# Mutating a minibinder against an RNA 2',3'-cyclic phosphodiesterase

The target is RNA 2',3'-cyclic phosphodiesterase from a Chloroflexota bacterium.

Target sequence: MPMRMFVEAVLEQSTLDEVWSVGRRMAADPEFPDTSVRWVKRESLHLTLRFLGDIEPERLPDVTGALAELAGWGRFEVTLAAPGTFGGRRPRVIKIGFVEDDGFHRLRRLRSHLDGALAEIGVETEPGTFRPHLTLGRVRRQATREELAAIRAAVAAAPPLHRTTSIERVALVESTLLSDGPRYRRVAFAEL

Starting binder: MSRVRLFFVLGDETRPFRVARRYRPRPGVLYLEDERGREYRLEVDPAYRRSPAARAFRLTRRA

Here is the predicted structure of the unmutated complex.
Amino acid sequence: MPMRMFVEAVLEQSTLDEVWSVGRRMAADPEFPDTSVRWVKRESLHLTLRFLGDIEPERLPDVTGALAELAGWGRFEVTLAAPGTFGGRRPRVIKIGFVEDDGFHRLRRLRSHLDGALAEIGVETEPGTFRPHLTLGRVRRQATREELAAIRAAVAAAPPLHRTTSIERVALVESTLLSDGPRYRRVAFAEL
Amino acid sequence: MSRVRLFFVLGDETRPFRVARRYRPRPGVLYLEDERGREYRLEVDPAYRRSPAARAFRLTRRA
């Protein structure tokens, strides 16, 4: 059976607590259409470095070897930005990105290095631009026009976090879809 | 003392390793070295194919 996998850039727990509180403040606002958003559980908050999709178990040593190419790469800091959305006028995702400073560019270079290592073992490069972020929640398809506008307004009004945090390791993660959402299991780490 | 840069989650344990450099890379095989210099071959755990709840990896000590 194939494994659904991704590579995570591991964030500090205190940083994840702060990120989680952003979604909780929005959800607690009586004017926010909470029932139109599926919020990510605290334990599921993460920064995806690279999605791998379905990986045959026989490829695990190869994929782990690609992860190992990042060992000793060097630690760096990133700074969380203001909440935002993906999906334009019809937002689909509520997220927190990163300030586009030197740390952000290092994060992009880390992803680029990983992509090269994966390509060497036959795992194709993902199309499109790497947009590092933490997903806070996903907007339900049935959200009304008024609800979408309320979501956009709430996200636009949310203050920037300006939280600086260290990226010190990456993890290989297996994703299993359960009835109440995904469960993530880290199977290996590489220290930068 | 060599710094270990890889960690594997093996049930409730997390064990430190580095890639063992003396082996030629081969598809589907990764060789590892622990903190004491003991060498292992990383394999998919056979139990994983029968139960996704099982561990994904097994380490086999090199002879």
């Amino acid at each position: 059976m194939p494994m659904r996998m991704f590579v995570e850039a591991v964030l500090e727990q205190s940083t994840l607590d702060e990120v989680w509180s952003v979604g909780r403040r929005m959800a607690a606002d009586p004017e926010f259409p909470d029932t139109s958003v599926r919020w990510v559980k605290r334990e599921s908050l993460h920064l995806t470095l690279r999605f791998l999709g379905d990986i045959e178990p026989e490829r695990l040593p190869d994929v782990t070897g690609a992860l190992a190419e990042l060992a000793g790469w060097g630690r760096f800091e990133v700074t969380l930005a203001a909440p935002g959305t993906f999906g334009g006028r019809r937002p689909r995702v509520i997220k927190i990105g990163f300030v586009e400073d030197d740390g952000f560019h290092r994060l992009r270079r880390l992803r680029s290095h990983l992509d090269g290592a994966l390509a060497e073992i036959g795992v194709e490069t993902e199309p499109g631009t790497f947009r590092p972020h933490l997903t806070l929640g996903r907007v339900r398809r049935q959200a009304t026009r008024e609800e979408l506008a309320a979501i956009r307004a709430a996200v636009a009004a949310a203050p920037p976090l300006h939280r600086t945090t260290s990226i010190e390791r990456v993890a290989l993660v297996e994703s299993t879809l359960l009835s109440d959402g995904p469960r993530y299991r880290r199977v290996a780490f590489a220290e930068l | 003392m060599s710094r270990v840069r890889l960690f594997f989650v093996l049930g409730d344990e997390t064990r430190p390793f580095r890639v063992a450099r003396r082996y030629r890379p081969r598809p589907g095989v990764l060789y590892l070295e622990d903190e004491r210099g003991r060498e292992y071959r990383l394999e998919v755990d056979p139990a994983y194919r029968r139960s996704p709840a099982a561990r994904a990896f097994r380490l086999t000590r090199r002879a």

All structures and binding outcomes here are computed predictions, not measurements.

## 1. Val44Ala

The starting binder is our first template, the best design so far. Its Val44, on strand 4, rests against target Pro57 and Leu60. Honestly, the Val44Ala mutant looks like a large step backward in the prediction. No reliable bound structure emerges, probably because alanine is too small to cover this helical patch.

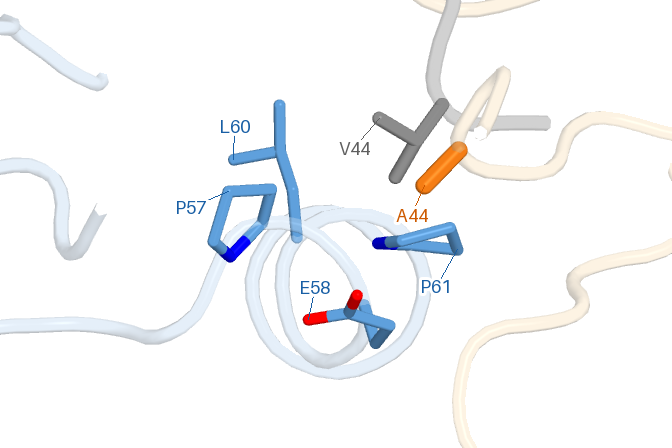
Val44Ala, with the old side chain gray, the new one orange, and target Pro57, Glu58, Leu60 and Pro61 blue. In every panel, a dashed line is a polar contact in that particular model; the text goes by what most predictions agree on, which may be fewer bonds.

## 2. Phe7Arg and Phe57Arg

Binder Phe7, on strand 1, pairs its backbone with target Phe189 and lies against that residue and Glu191. Binder Phe57, on strand 5, touches target Leu60 and Val187. Once both arginines are introduced, predicted binding becomes far weaker. The binder has no dependable placement. Charge may suit these largely nonpolar contacts poorly, but neither mutation can be blamed alone.

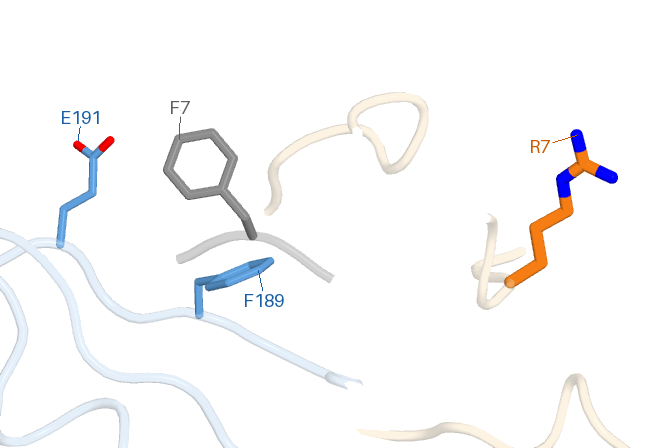
Phe7Arg, overlaid on the template's pose, beside target Phe189 and Glu191.

## 3. Leu42Glu

Binder Leu42, on strand 4, sits against Thr64 in a target helix. Following Leu42Glu, the binder is predicted to bind far more weakly. No convincing complex forms, perhaps because a carboxylate is costly to shield from water here.

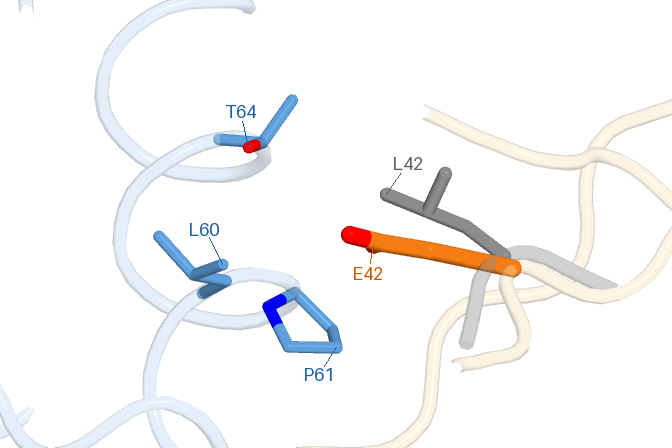
Leu42Glu, overlaid on the template's pose, near target Leu60, Pro61 and Thr64.

## 4. Arg49Val and Ala56Thr

Arg49, in the binder's helix, forms a salt bridge with target Glu58, while binder loop residue Ala56 grazes target Met3, Leu60 and Arg185. As modelled, this variant looks like neither a better nor a worse binder than the template, which stays. Val49 only brushes Glu58, and Thr56 hydrogen-bonds to Arg185. Loss and gain may cancel, or both may be minor.

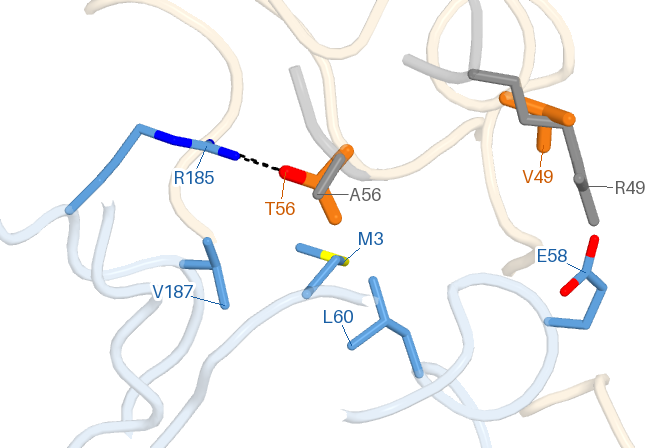
Ala56Thr and Arg49Val with target Met3, Glu58, Leu60, Arg185 and Val187.

## 5. Arg5Trp and Pro27Val

Binder Arg5, on strand 1, contacts target Ala71 and Gly72 and shares a backbone hydrogen bond with Glu191. Pro27, in a binder loop, skims target Asp62. In this binder, the pair leaves predicted binding about the same and is not kept. Trp5 loses the Ala71 and Gly72 contacts, and binder Val44 slips off target Leu60. The backbone bond survives, which may explain the tolerance.

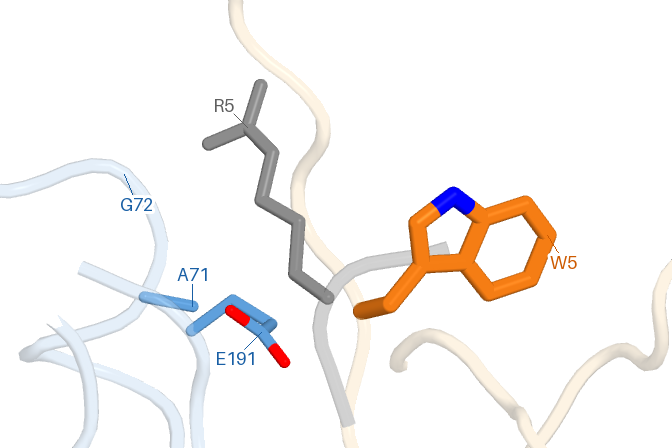
Arg5Trp beside target Ala71, Gly72 and Glu191.

## 6. Arg5Met and Phe57Lys

Again, binder Arg5 meets target Ala71, Gly72 and Glu191, and binder Phe57 covers target Leu60 and Val187. According to the prediction, these mutations make the binder no better or worse at holding the target, so the template stands. Met5 keeps the backbone bond, while Lys57 makes no lasting contact. The Phe57 ring thus seems dispensable, which casts suspicion on Phe7Arg in variant 2 without proving it responsible.

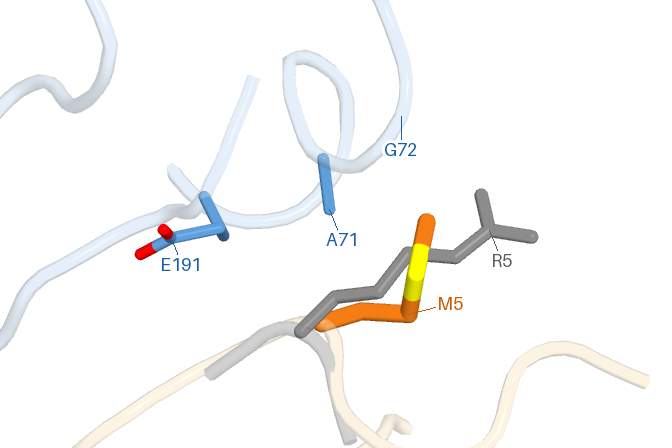
Arg5Met beside target Ala71, Gly72 and Glu191.

## 7. Leu30Asp

Binder Leu30, on strand 3, nestles against target Pro61, Thr64 and Gly65. Honestly, the Leu30Asp mutant looks like a major setback for computed binding. Its position on the target becomes uncertain. Glycine leaves a shallow hollow on a helix, which leucine probably fills better than a short, charged aspartate can.

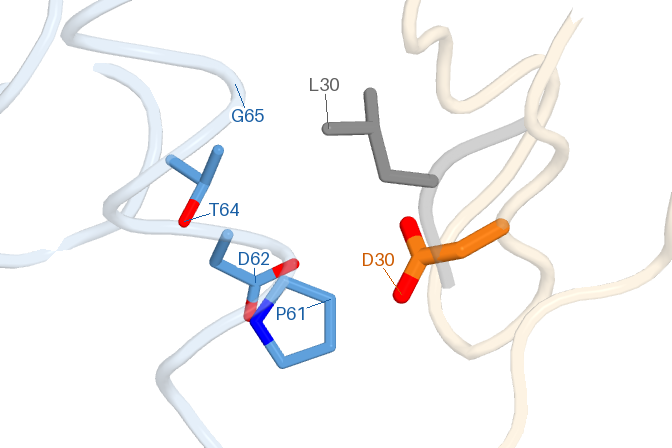
Leu30Asp, overlaid on the template's pose, near target Pro61, Asp62, Thr64 and Gly65.

## 8. Thr14Trp

Binder Thr14, on strand 2, has no consistent contact with the target. Once Thr14Trp is introduced, the design is predicted to bind more tightly, and it becomes the template. Trp14 spreads over target Arg186, Val187, Ala188 and Phe189, and binder Arg49 gains contact with target Pro57. The broad indole ring likely buries strand surface that threonine cannot reach.

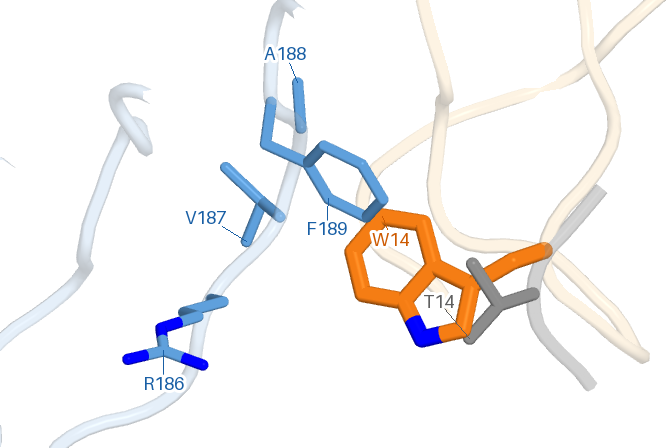
Thr14Trp with target Arg186, Val187, Ala188 and Phe189.

## 9. Val44Asp and Ala56Leu

In this template, Val44 touches target Pro57, and binder Ala56 just reaches target Leu60 and Arg185. Following both mutations, the binder is expected to bind far more weakly. It settles into no reliable arrangement. Given variant 1, losing valine's packing is a plausible cause, although Leu56 may contribute.

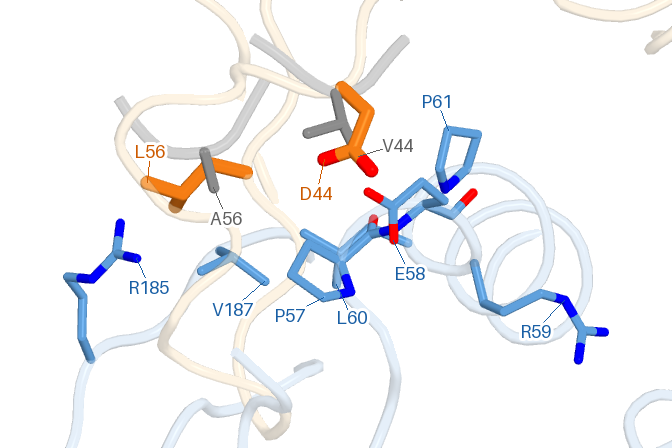
Val44Asp and Ala56Leu, overlaid on the template's pose, with target Pro57 through Pro61, Arg185 and Val187.

## 10. Leu30Lys

Binder Leu30 still covers target Pro61, Thr64 and Gly65. The modelled Leu30Lys variant looks like a much worse binder than the template. Lys30 retains only the Pro61 contact. Since both charges fare badly, this patch appears to need a nonpolar partner.

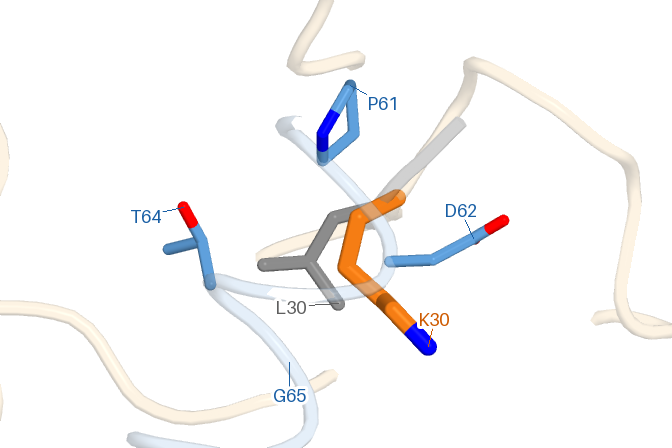
Leu30Lys near target Pro61, Asp62, Thr64 and Gly65.

## 11. Phe8Val

Binder Phe8, on strand 1, contacts target Thr64 and Ala188 in the starting design but only grazes Ala188 in the current template. In this binder, Phe8Val greatly boosts predicted binding and is carried forward. Val8 merely brushes target Val187 and Ala188, so contacts do not explain the gain. A smaller, strand-favoring residue may let strand 1 seat better.

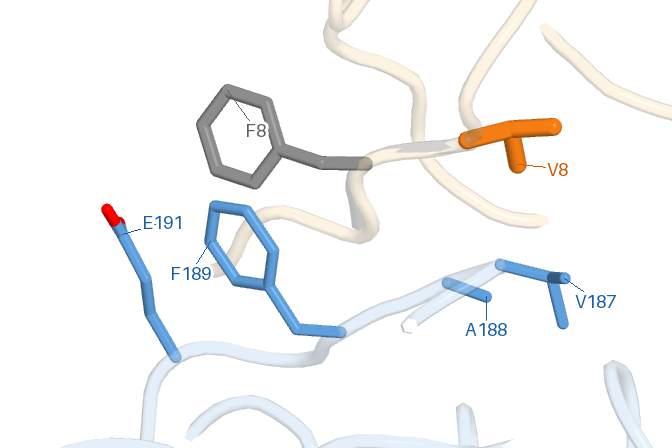
Phe8Val with target Val187, Ala188, Phe189 and Glu191.

## 12. Arg5Trp and Val29Ile

Binder Arg5 now makes just its backbone bond with target Glu191, and binder loop residue Val29 skims target Pro61 and Asp62. According to the prediction, the pair makes the binder worse at holding the target, so it is dropped. Both positions keep their contacts, and binder Ala56 even gains one with target Val187. The contacts leave the decline unexplained.

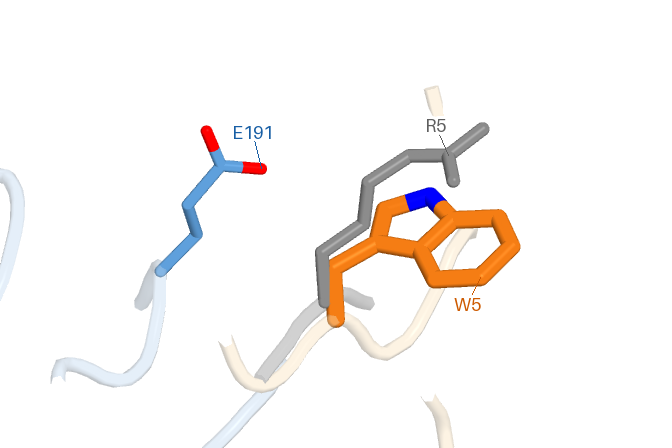
Arg5Trp beside target Glu191.

## 13. Arg3Met

Arg3, in a binder loop, has no stable partner on the target. Honestly, the Arg3Met mutant looks like a wash in the prediction, and arginine stays. Met3 finds no partner either, so there is probably little to gain or lose in this template.

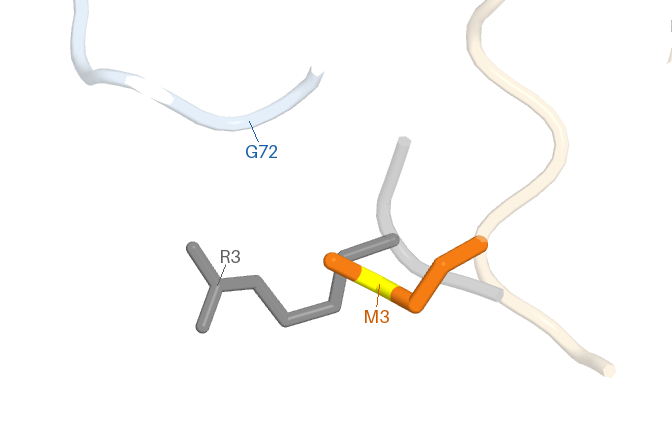
Arg3Met near target Gly72.

## 14. Val4Leu and Val9Leu

Binder loop residue Val4 lies against target Ala71 and Gly72. Binder Val9, on strand 1, touches target Val187 and pairs with its backbone. Once both leucines are introduced, modelled binding becomes tighter, giving a new template.

Leu9 preserves both Val187 interactions, while Leu4 leaves its former partners and just reaches target Glu191. Elsewhere, binder Arg3 gains a salt bridge with Glu191, and binder Tyr48 meets target Leu60. These indirect gains may account for the benefit, which cannot be assigned to either mutation alone.

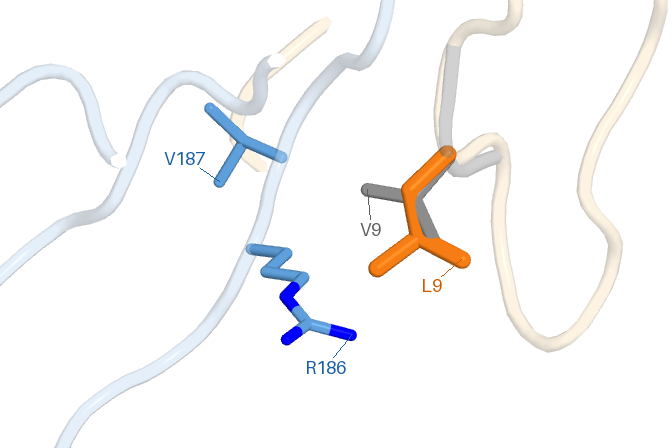
Val9Leu beside target Arg186 and Val187.

## 15. Val44His

Binder Val44 now rests on target Pro57 and Glu58. Following Val44His, the binder is predicted to bind about as strongly as before, so valine remains. His44 keeps both contacts, although binder Tyr48 loses target Leu60. Alongside the alanine and aspartate variants, this suggests that the position needs some bulk and tolerates a polar, mostly uncharged ring.

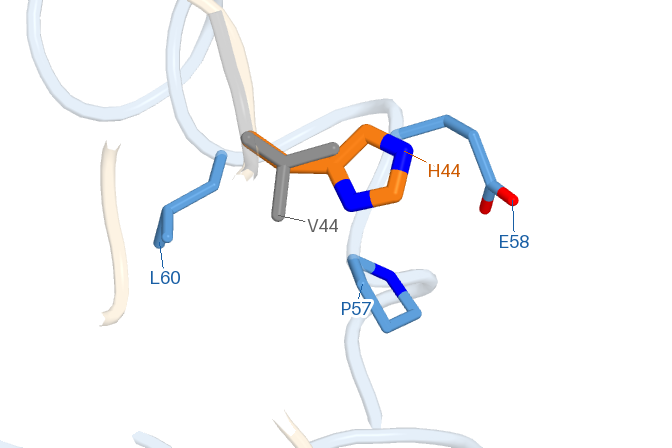
Val44His with target Pro57, Glu58 and Leu60.

## 16. Leu42Phe

Here binder Leu42 only lightly touches target Pro61 and Thr64. In the prediction, the Leu42Phe variant looks like a worse binder than the template. Phe42 presses more fully on both residues, but binder Tyr48 loses its packing with target Leu60 and Glu174, and binder Pro52 loses its backbone hydrogen bond to target Arg185. The larger ring may wedge the neighboring interface apart.

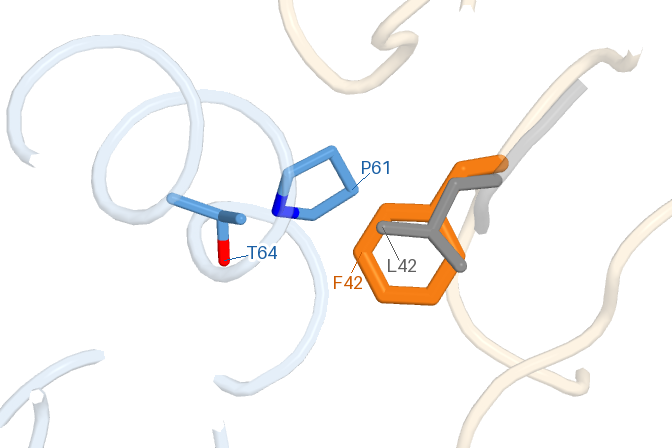
Leu42Phe beside target Pro61 and Thr64.

## What this target wants from a binder

The best design is variant 14, which carries Val4Leu, Phe8Val, Val9Leu and Thr14Trp. It is predicted to bind far better than the start, with a confidently modelled interface.

Final sequence: MSRLRLFVLLGDEWRPFRVARRYRPRPGVLYLEDERGREYRLEVDPAYRRSPAARAFRLTRRA

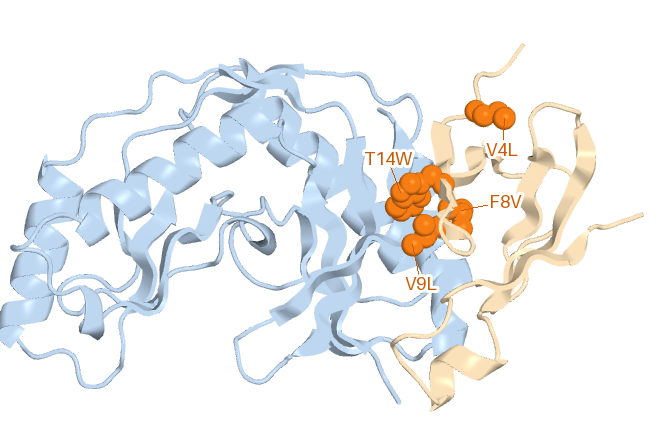
The final complex, with the target pale blue, the binder pale orange, and side chains that differ from the start as orange spheres.

The predictions favor a binder strand whose positions 5, 7 and 9 pair through the backbone with target Glu191, Phe189 and Val187. The best arrangement has aromatic Phe7, compact Val8 and aliphatic Leu9, with the large ring of Trp14 covering target Arg186 through Phe189.

Against the target's helical surface from Pro57 to Gly65, they favor leucine at binder positions 30 and 42, and valine or histidine at 44. Around this core, binder Arg3 and Arg49 form salt bridges with target Glu191 and Glu58, and binder Tyr48 hydrogen-bonds to target Glu174, though no variant shows these bonds to be essential.

The predictions disfavor charge at binder position 30, glutamate at 42, alanine at 44, and phenylalanine at 8 or 42. Arginine at 7 and aspartate at 44 are also suspect, although each appears only alongside another mutation.